# Mutating an antibody Fv against a RelE/StbE toxin

The site posed a problem of mixed chemistry: a binder had to cover aromatic and aliphatic side chains on helices and strands while accommodating the lysines beside them. The target was the type II toxin-antitoxin mRNA interferase toxin (RelE/StbE family) of Mergibacter septicus. All structures and outcomes here are unverified predictions from a structural model, not measurements.

Target sequence: MKNESNKVQNYVLSKRFKKDITNLSKSHPEILISKRFTEVFNLLINGKPLPEIYKDHALSGNMQGIRDCHIYNDLILLYEIKEDVISFIRLGSHSELFD

Starting Fv: VH: QVQLQQSGADLVRPGASVKLSCTASGFTFTRAYIHWVKQRPEQGLEWIGRITPNNGNAKYAPKFQDKATLTADTSSNTAYLQLSSLTSEDTAVYYCGRDDDEISWGQGTTLTVSS VL: DIVMTQSQKLMSTSVGDRVSITCKASQISFFLYAWYQQKPGQSPKPLIYLTRTESTGVPDRFTGSGSGTDFTLTINNVQSDDLADYFCLQELFGPLTFGAGTKLELK

The predicted pose of the binder on its target:
């Protein structure tokens, strides 16, 4: 229903996300074509809910408004949805993003 | 300014080997990734492989596994493509490319394999 | 490997027109799509990377767009200097895979 729209929503990439994705493409290119990776981005871009396996949840505190999902156990996507735009903020390990 | 200066055109006989060079300037060579591609007039662009100059690690397309050898010399900031057992199918323009956020290509080297 | 398909080999246009060149990927590889321009006797030049990010020095009239497996390079207000071959590219660190190209010519 954001799901309520019948159209793909526009998305933007943060400056940090662009670097995160570029670095991942060089260190672990196989992840970028993996089923889990492509499924998460396909679902989010099309405004569809993520299956529970991805542990999608909202963050709180100084990260309020940001969502966290686990593409893999230690590959975390931080993103934000405002109105009709999804912002991809960070992509990396728990330690890279939170430590 | 990023520059990749490639070696000049070469004319070689079938069965020989050739080593094409790609000399880099305007960026840190040891932190770069260098691709090589082959372009024939009606065949488009084909990826040969990539080398990481810092450690010399190379990855090849399966088609070129037994044809191409990629090396790099960090003291001269030069990447090399060696092609062995040349045939007429190896006649092409060869480009090296520096991979960062995008690929910046050298000017190309024309290789002609002719009897 | 991801196959990149450019269905139009040749497109005829006029100066001042808007033209759209399309590319289709055989599977989704988000964000790693690029567009390159190649003029006769020259090396390819980058235009767009990460699907929609313009390369440095590229005129604003070039834009990249797309979602899923369908990607488009749009050239607004075509100039005679834009007559060239245009390739889409999937930039998964290696292997790289290229579309066969679309040649843009004047009517």
């Amino acid at each position: 229903m954001k799901n309520e729209s019948n159209k793909v929503q526009n998305y933007v990439l943060s400056k940090r996300f662009k670097k995160d994705i570029t670095n991942l493409s060089k260190s672990h290119p196989e992840i970028l074509i993996s089923k889990r990776f492509t499924e998460v981005f396909n679902l989010l871009i099309n405004g569809k809910p993520l299956p529970e396996i991805y542990k999608d949840h909202a963050l709180s505190g100084n990260m309020q408004g940001i969502r966290d999902c686990h593409i893999y156990n230690d590959l975390i996507l931080l993103y934000e949805i405002k109105e009709d735009v999804i912002s991809f903020i960070r992509l990396g390990s728990h330690s890279e993003l939170f430590d | 300014q990023v520059q990749l200066q490639q070696s000049g055109a070469d004319l070689v006989r079938p069965g020989a080997s050739v080593k094409l060079s790609c000399t880099a300037s305007g960026f840190t060579f040891t932190r770069a990734y260098i691709h090589w591609v082959k372009q024939r007039p009606e065949q488009g662009l084909e990826w040969i492989g990539r080398i990481t100059p810092n450690n010399g690690n190379a990855k090849y397309a399966p088609k070129f596994q037994d044809k191409a050898t990629l090396t790099a010399d960090t003291s001269s900031n030069t990447a090399y493509l060696q092609l062995s057992s040349l045939t007429s199918e190896d006649t092409a323009v060869y480009y090296c490319g520096r991979d960062d956020d995008e690929i910046s290509w050298g000017q190309g080297t024309t290789l002609t394999v002719s009897s | 490997d991801i196959v990149m398909t450019q269905s139009q080999k040749l497109m005829s246009t006029s100066v001042g027109d808007r033209v759209s060149i399309t590319c289709k990927a055989s599977q989704i590889s988000f964000f790693l799509y690029a567009w390159y321009q190649q003029k006769p006797g020259q090396s390819p030049k980058p235009l767009i990377y990460l699907t929609r990010t313009e390369s440095t020095g590229v005129p604003d009239r070039f834009t990249g767009s797309g979602s899923g497996t369908d990607f488009t390079l749009t050239i607004n207000n075509v100039q005679s200097d834009d007559l060239a071959d245009y390739f889409c590219l999937q930039e998964l660190f290696g292997p790289l895979t290229f579309g066969a190209g679309t040649k843009l010519e004047l009517k």

HC and LC mark the antibody's heavy and light chains, each numbered sequentially. At the start, LC F31 lay among target Y11, L13, F17, I21, F41 and F88, while HC Y33, D99 and D100 met target K26. Each round tested a mutation in the parent sequence, the best design up to that point.

## Round 1: LC I28T

In our computational screen, LC I28T was predicted to strengthen binding. Both side chains rested against target T38 in this CDR-L1 position, and LC L92 lost its contact with target L32. The contacts did not explain the gain, though a smaller, polar residue may suit a threonine neighbour. The mutation was carried forward.

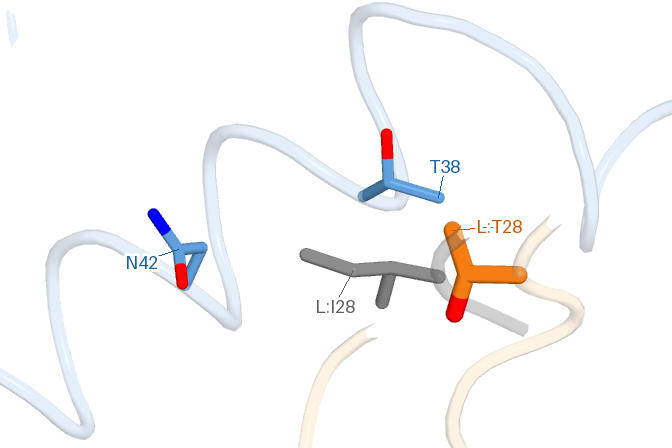
LC I28T near target T38 and N42, with the old side chain gray, the new one orange and target residues blue. The close-ups each come from a single predicted structure, whose polar contacts are dashed; only those that persist from model to model count as bonds in the text.

## Round 2: LC S29P

LC S29P was expected to weaken binding severely. The serine only grazed target L32 and I33, yet with proline the model found no reliable placement for the antibody. Proline restricts the backbone and may have distorted CDR-L1. The parent sequence stood.

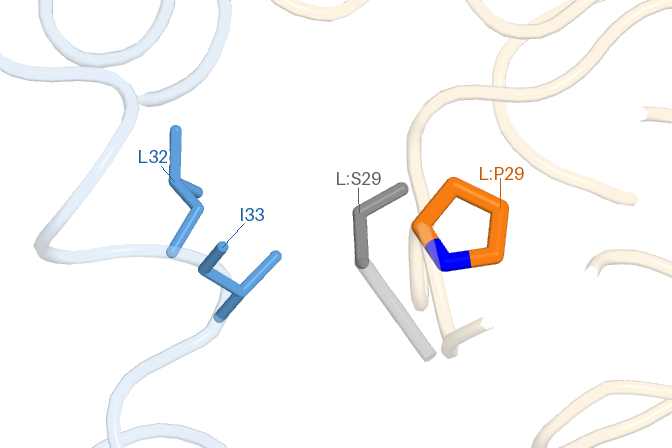
LC S29P with target L32 and I33.

## Round 3: LC S29V

The LC S29V mutation badly compromised predicted affinity and was dropped. Valine might seem a match for target L32 and I33, but it too left the binding mode uncertain. Both replacements add bulk and remove a hydroxyl, suggesting that the loop needs a small or polar residue here.

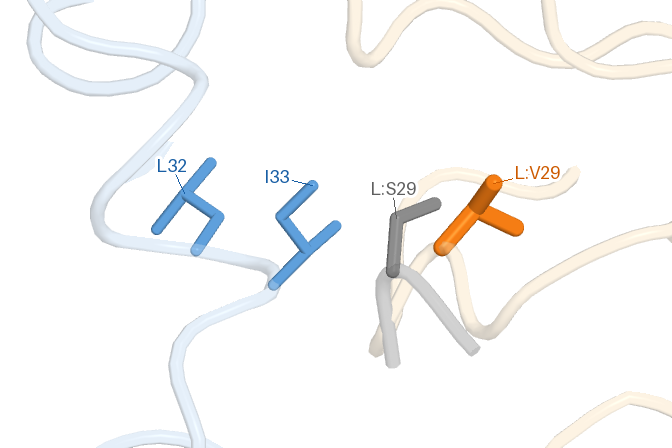
LC S29V with target L32 and I33.

## Round 4: LC R52T

Engineered into the parent sequence, LC R52T roughly preserved modelled binding. The CDR-L2 arginine had hydrogen-bonded to target Y11, including its backbone, whereas threonine merely lay against it. LC L50 lost target L13, but the backbone of framework LC G66 gained a hydrogen bond to Y11, perhaps compensating. Arginine was retained.

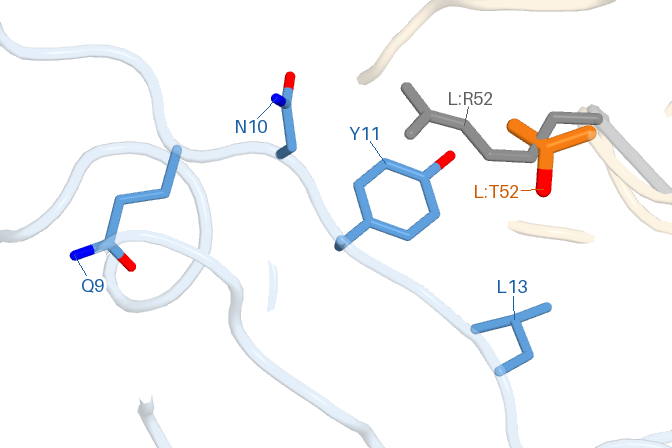
LC R52T with target Q9, N10, Y11 and L13.

## Round 5: LC F93L

The LC F93L variant, set against the parent sequence, was predicted to be an about equivalent binder and was not adopted. Leucine kept this CDR-L3 position's contact with target K26, and LC F31 additionally reached target F37. A nonpolar neighbour for the lysine apparently sufficed, aromatic or not.

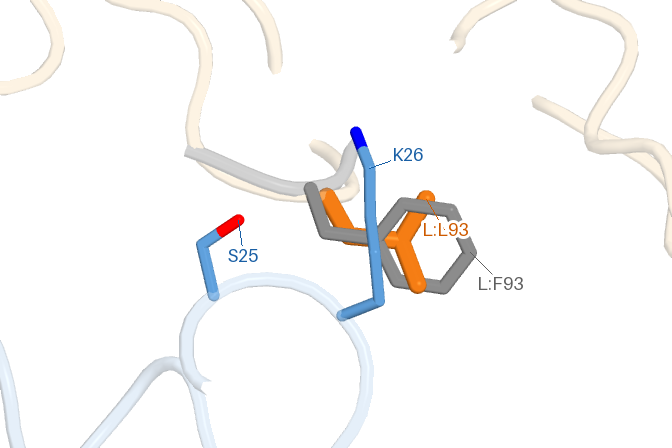
LC F93L with target S25 and K26.

## Round 6: HC D101E

HC D101E was predicted to strengthen binding in our screen. The CDR-H3 aspartate had formed a salt bridge with target K19. Glutamate instead hydrogen-bonded to that residue's backbone and lay along target K18 and T22. LC L92 regained target L32, and LC F93 reached target P29. The extra methylene probably improved the fit against the helix while keeping a negative charge near the lysines. The mutation joined the parent sequence.

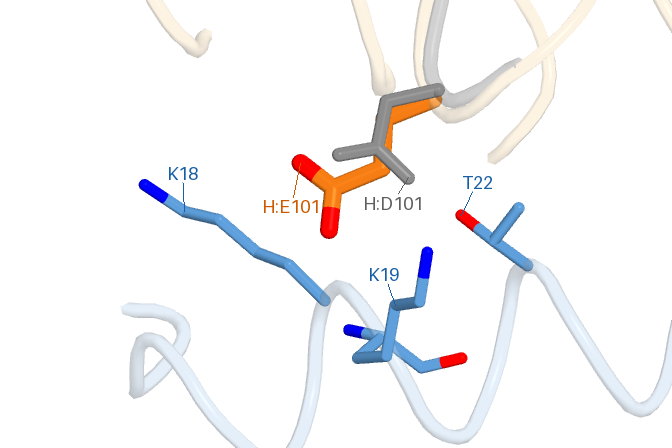
HC D101E with target K18, K19 and T22.

## Round 7: HC D99W

HC D99W was expected to weaken binding greatly and was discarded. In CDR-H3, the aspartate had held target K26 through a salt bridge and a backbone hydrogen bond. Tryptophan touched target T22 and K26 but made neither bond, and HC D100 lost its own backbone bond to K26. Added surface, including LC F31 reaching target F37, apparently could not replace this polar network.

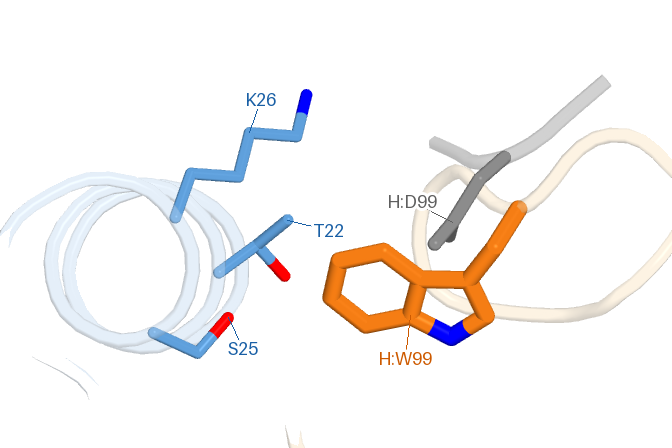
HC D99W with target T22, S25 and K26.

## Round 8: LC L50K

The LC L50K mutation sharply compromised computed affinity and was not kept. The CDR-L2 leucine had leaned on target K18. With lysine, the antibody adopted a different pose that put this position by target T38 and N42. Repulsion between the lysines may have disfavoured the original arrangement.

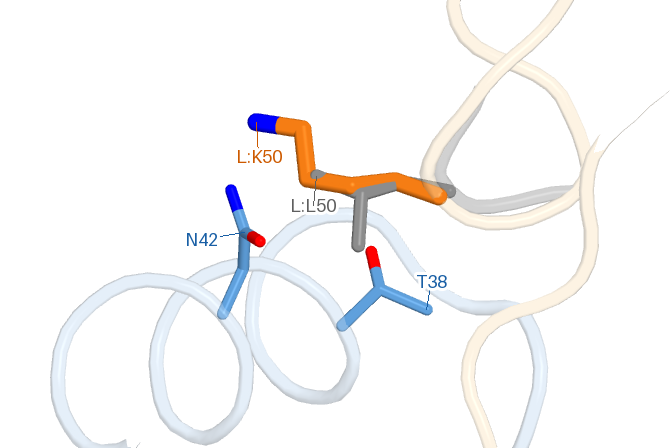
LC L50K with target T38 and N42, the old binder laid onto the new pose.

## Round 9: HC D99Y

Introduced into the parent sequence, HC D99Y greatly loosened predicted binding. Like tryptophan, tyrosine contacted target T22 and K26, with LC F31 reaching target F37. The bonds from HC D99 and D100 to K26 again vanished, and LC T53 lost target K18. A hydroxyl seemed no substitute for a compact carboxylate, so aspartate stayed.

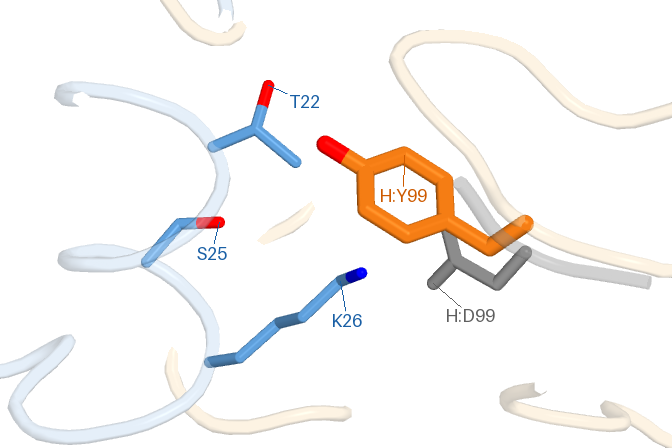
HC D99Y with target T22, S25 and K26.

## Round 10: LC F30Q

The LC F30Q variant was modelled as a stronger binder than the parent sequence. In CDR-L1, phenylalanine had covered target F41 and I45. Glutamine instead lay against target F37 and hydrogen-bonded to target T38 and the backbone of target L32, probably satisfying polar groups that a phenyl ring could not.

LC F31 picked up target I45, LC T53 gained a hydrogen bond to target K18, and the LC G66 backbone gained one to target Y11, although LC F93 lost target P29. The mutation was carried forward.

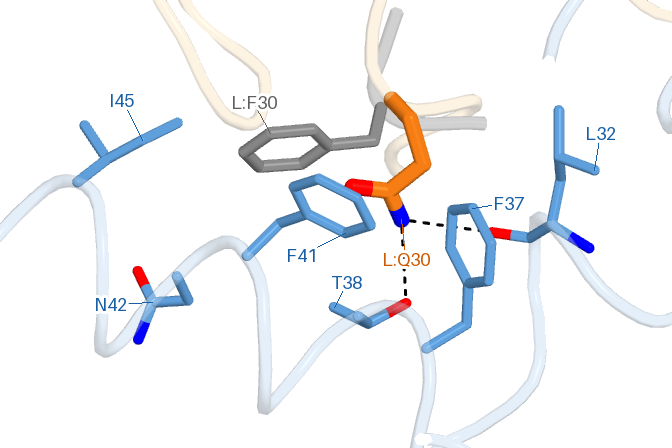
LC F30Q with target L32, F37, T38, F41, N42 and I45.

## Round 11: LC T53Q

In the screen, LC T53Q was predicted to weaken binding and was set aside. Both residues touched and hydrogen-bonded to target K18 from CDR-L2. Elsewhere, target L13 exchanged its contact with LC F31 for one with LC L50, and the bonds from LC Q30 to target L32 and LC G66 to target Y11 disappeared. The longer side chain may have nudged the light chain out of position.

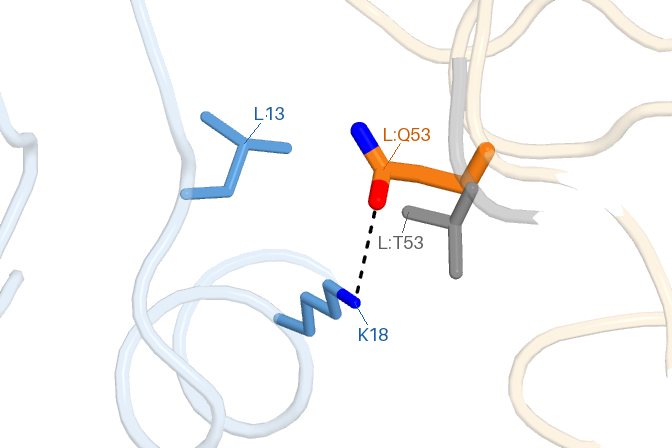
LC T53Q with target L13 and K18.

## Round 12: LC R52T

LC R52T, now in a parent sequence carrying HC D101E + LC F30Q, was expected to weaken binding drastically. Threonine gave up the arginine's hold on target Y11 and hydrogen-bonded to target K18. The pose shifted, breaking the HC D99 salt bridge and HC D100 backbone bond to target K26, and parting HC E101 from K18.

The same mutation had been neutral in round 4. This parent already had the LC G66 bond, so perhaps no further compensation was available. Arginine was retained.

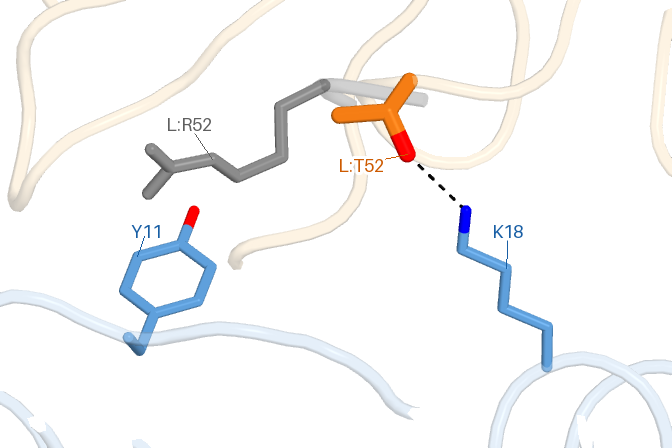
LC R52T with target Y11 and K18.

## Round 13: LC T51F

The LC T51F mutation heavily compromised predicted affinity and was dropped. The CDR-L2 threonine had only brushed target Y11, and phenylalanine made fuller contact. However, LC G66 lost its bond to Y11, LC Q30 its bond to target L32, and LC S67 its contact with target I45. The ring probably wedged these surfaces apart.

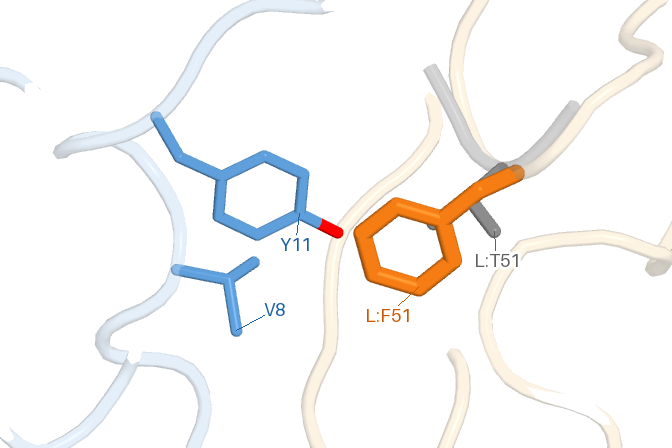
LC T51F with target V8 and Y11.

## Round 14: HC N57E

Placed in the parent sequence, HC N57E left computed binding about the same and was not adopted. Neither residue made lasting contact with the target from this CDR-H2 position, so the added charge presumably had no partner.

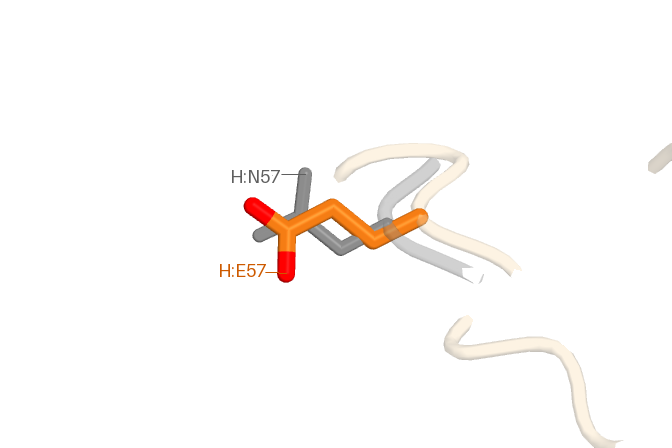
HC N57E, with no target residue close enough to be drawn.

## Round 15: HC E101L

The HC E101L variant was predicted to be a far weaker binder than the parent sequence, which stood. Glutamate had lain along target K18 and T22, while leucine gave no dependable pose. Since aspartate had also supported a complex, negative charge near the target's lysines probably mattered alongside shape.

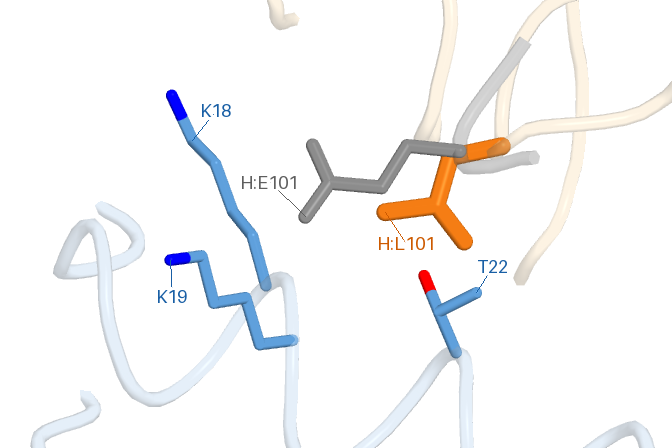
HC E101L, laid onto the earlier design's pose, with target K18, K19 and T22.

## Round 16: LC L32V

Our screen predicted that LC L32V would weaken binding severely. The CDR-L1 leucine had nestled among target I21, S25 and L32, and with valine the model could not settle on a complex. The shorter, beta-branched residue may have underfilled the space or altered the loop. Leucine stayed.

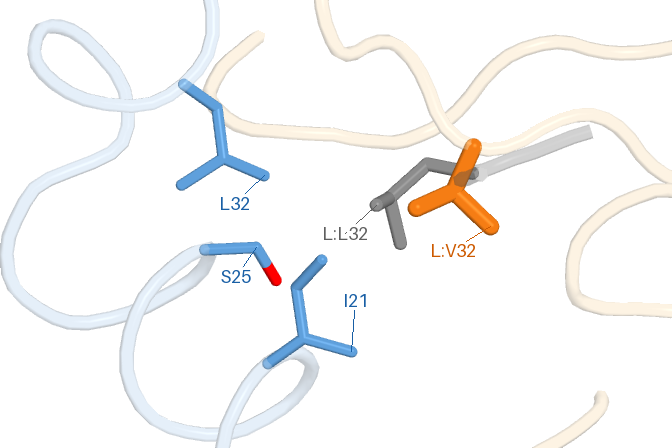
LC L32V, laid onto the earlier design's pose, with target I21, S25 and L32.

## The resulting design

The best design came from round 10 and carried LC I28T + HC D101E + LC F30Q. It was predicted to bind far better than the starting Fv, with a confidently modelled interface.

Final Fv: VH: QVQLQQSGADLVRPGASVKLSCTASGFTFTRAYIHWVKQRPEQGLEWIGRITPNNGNAKYAPKFQDKATLTADTSSNTAYLQLSSLTSEDTAVYYCGRDDEEISWGQGTTLTVSS VL: DIVMTQSQKLMSTSVGDRVSITCKASQTSQFLYAWYQQKPGQSPKPLIYLTRTESTGVPDRFTGSGSGTDFTLTINNVQSDDLADYFCLQELFGPLTFGAGTKLELK

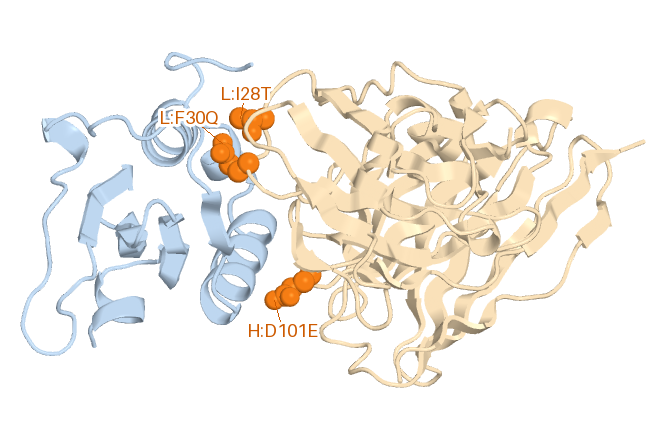
The whole final complex, with the target pale blue, the binder pale orange and side chains that differ from the start as orange spheres.

## What this target wants

The predictions favoured a nonpolar centre with well-fitted polar edges. LC F31, never mutated, covered the target's hydrophobic patch, and neighbouring LC L32 was preferred over valine. Near target T38, threonine at LC 28 and glutamine at LC 30 beat hydrophobic residues. The target's lysines favoured aspartate at HC 99 for K26, and glutamate at HC 101 and threonine at LC 53 for K18. Arginine at LC 52 appeared to anchor the final design to target Y11.

The predictions disfavoured replacing those acids with aromatic or aliphatic residues, putting lysine at LC 50, and enlarging LC S29 or T51, despite their marginal contacts. LC 93 tolerated leucine and HC 57 glutamate, though tolerance in one parent sequence did not always carry over to a later one.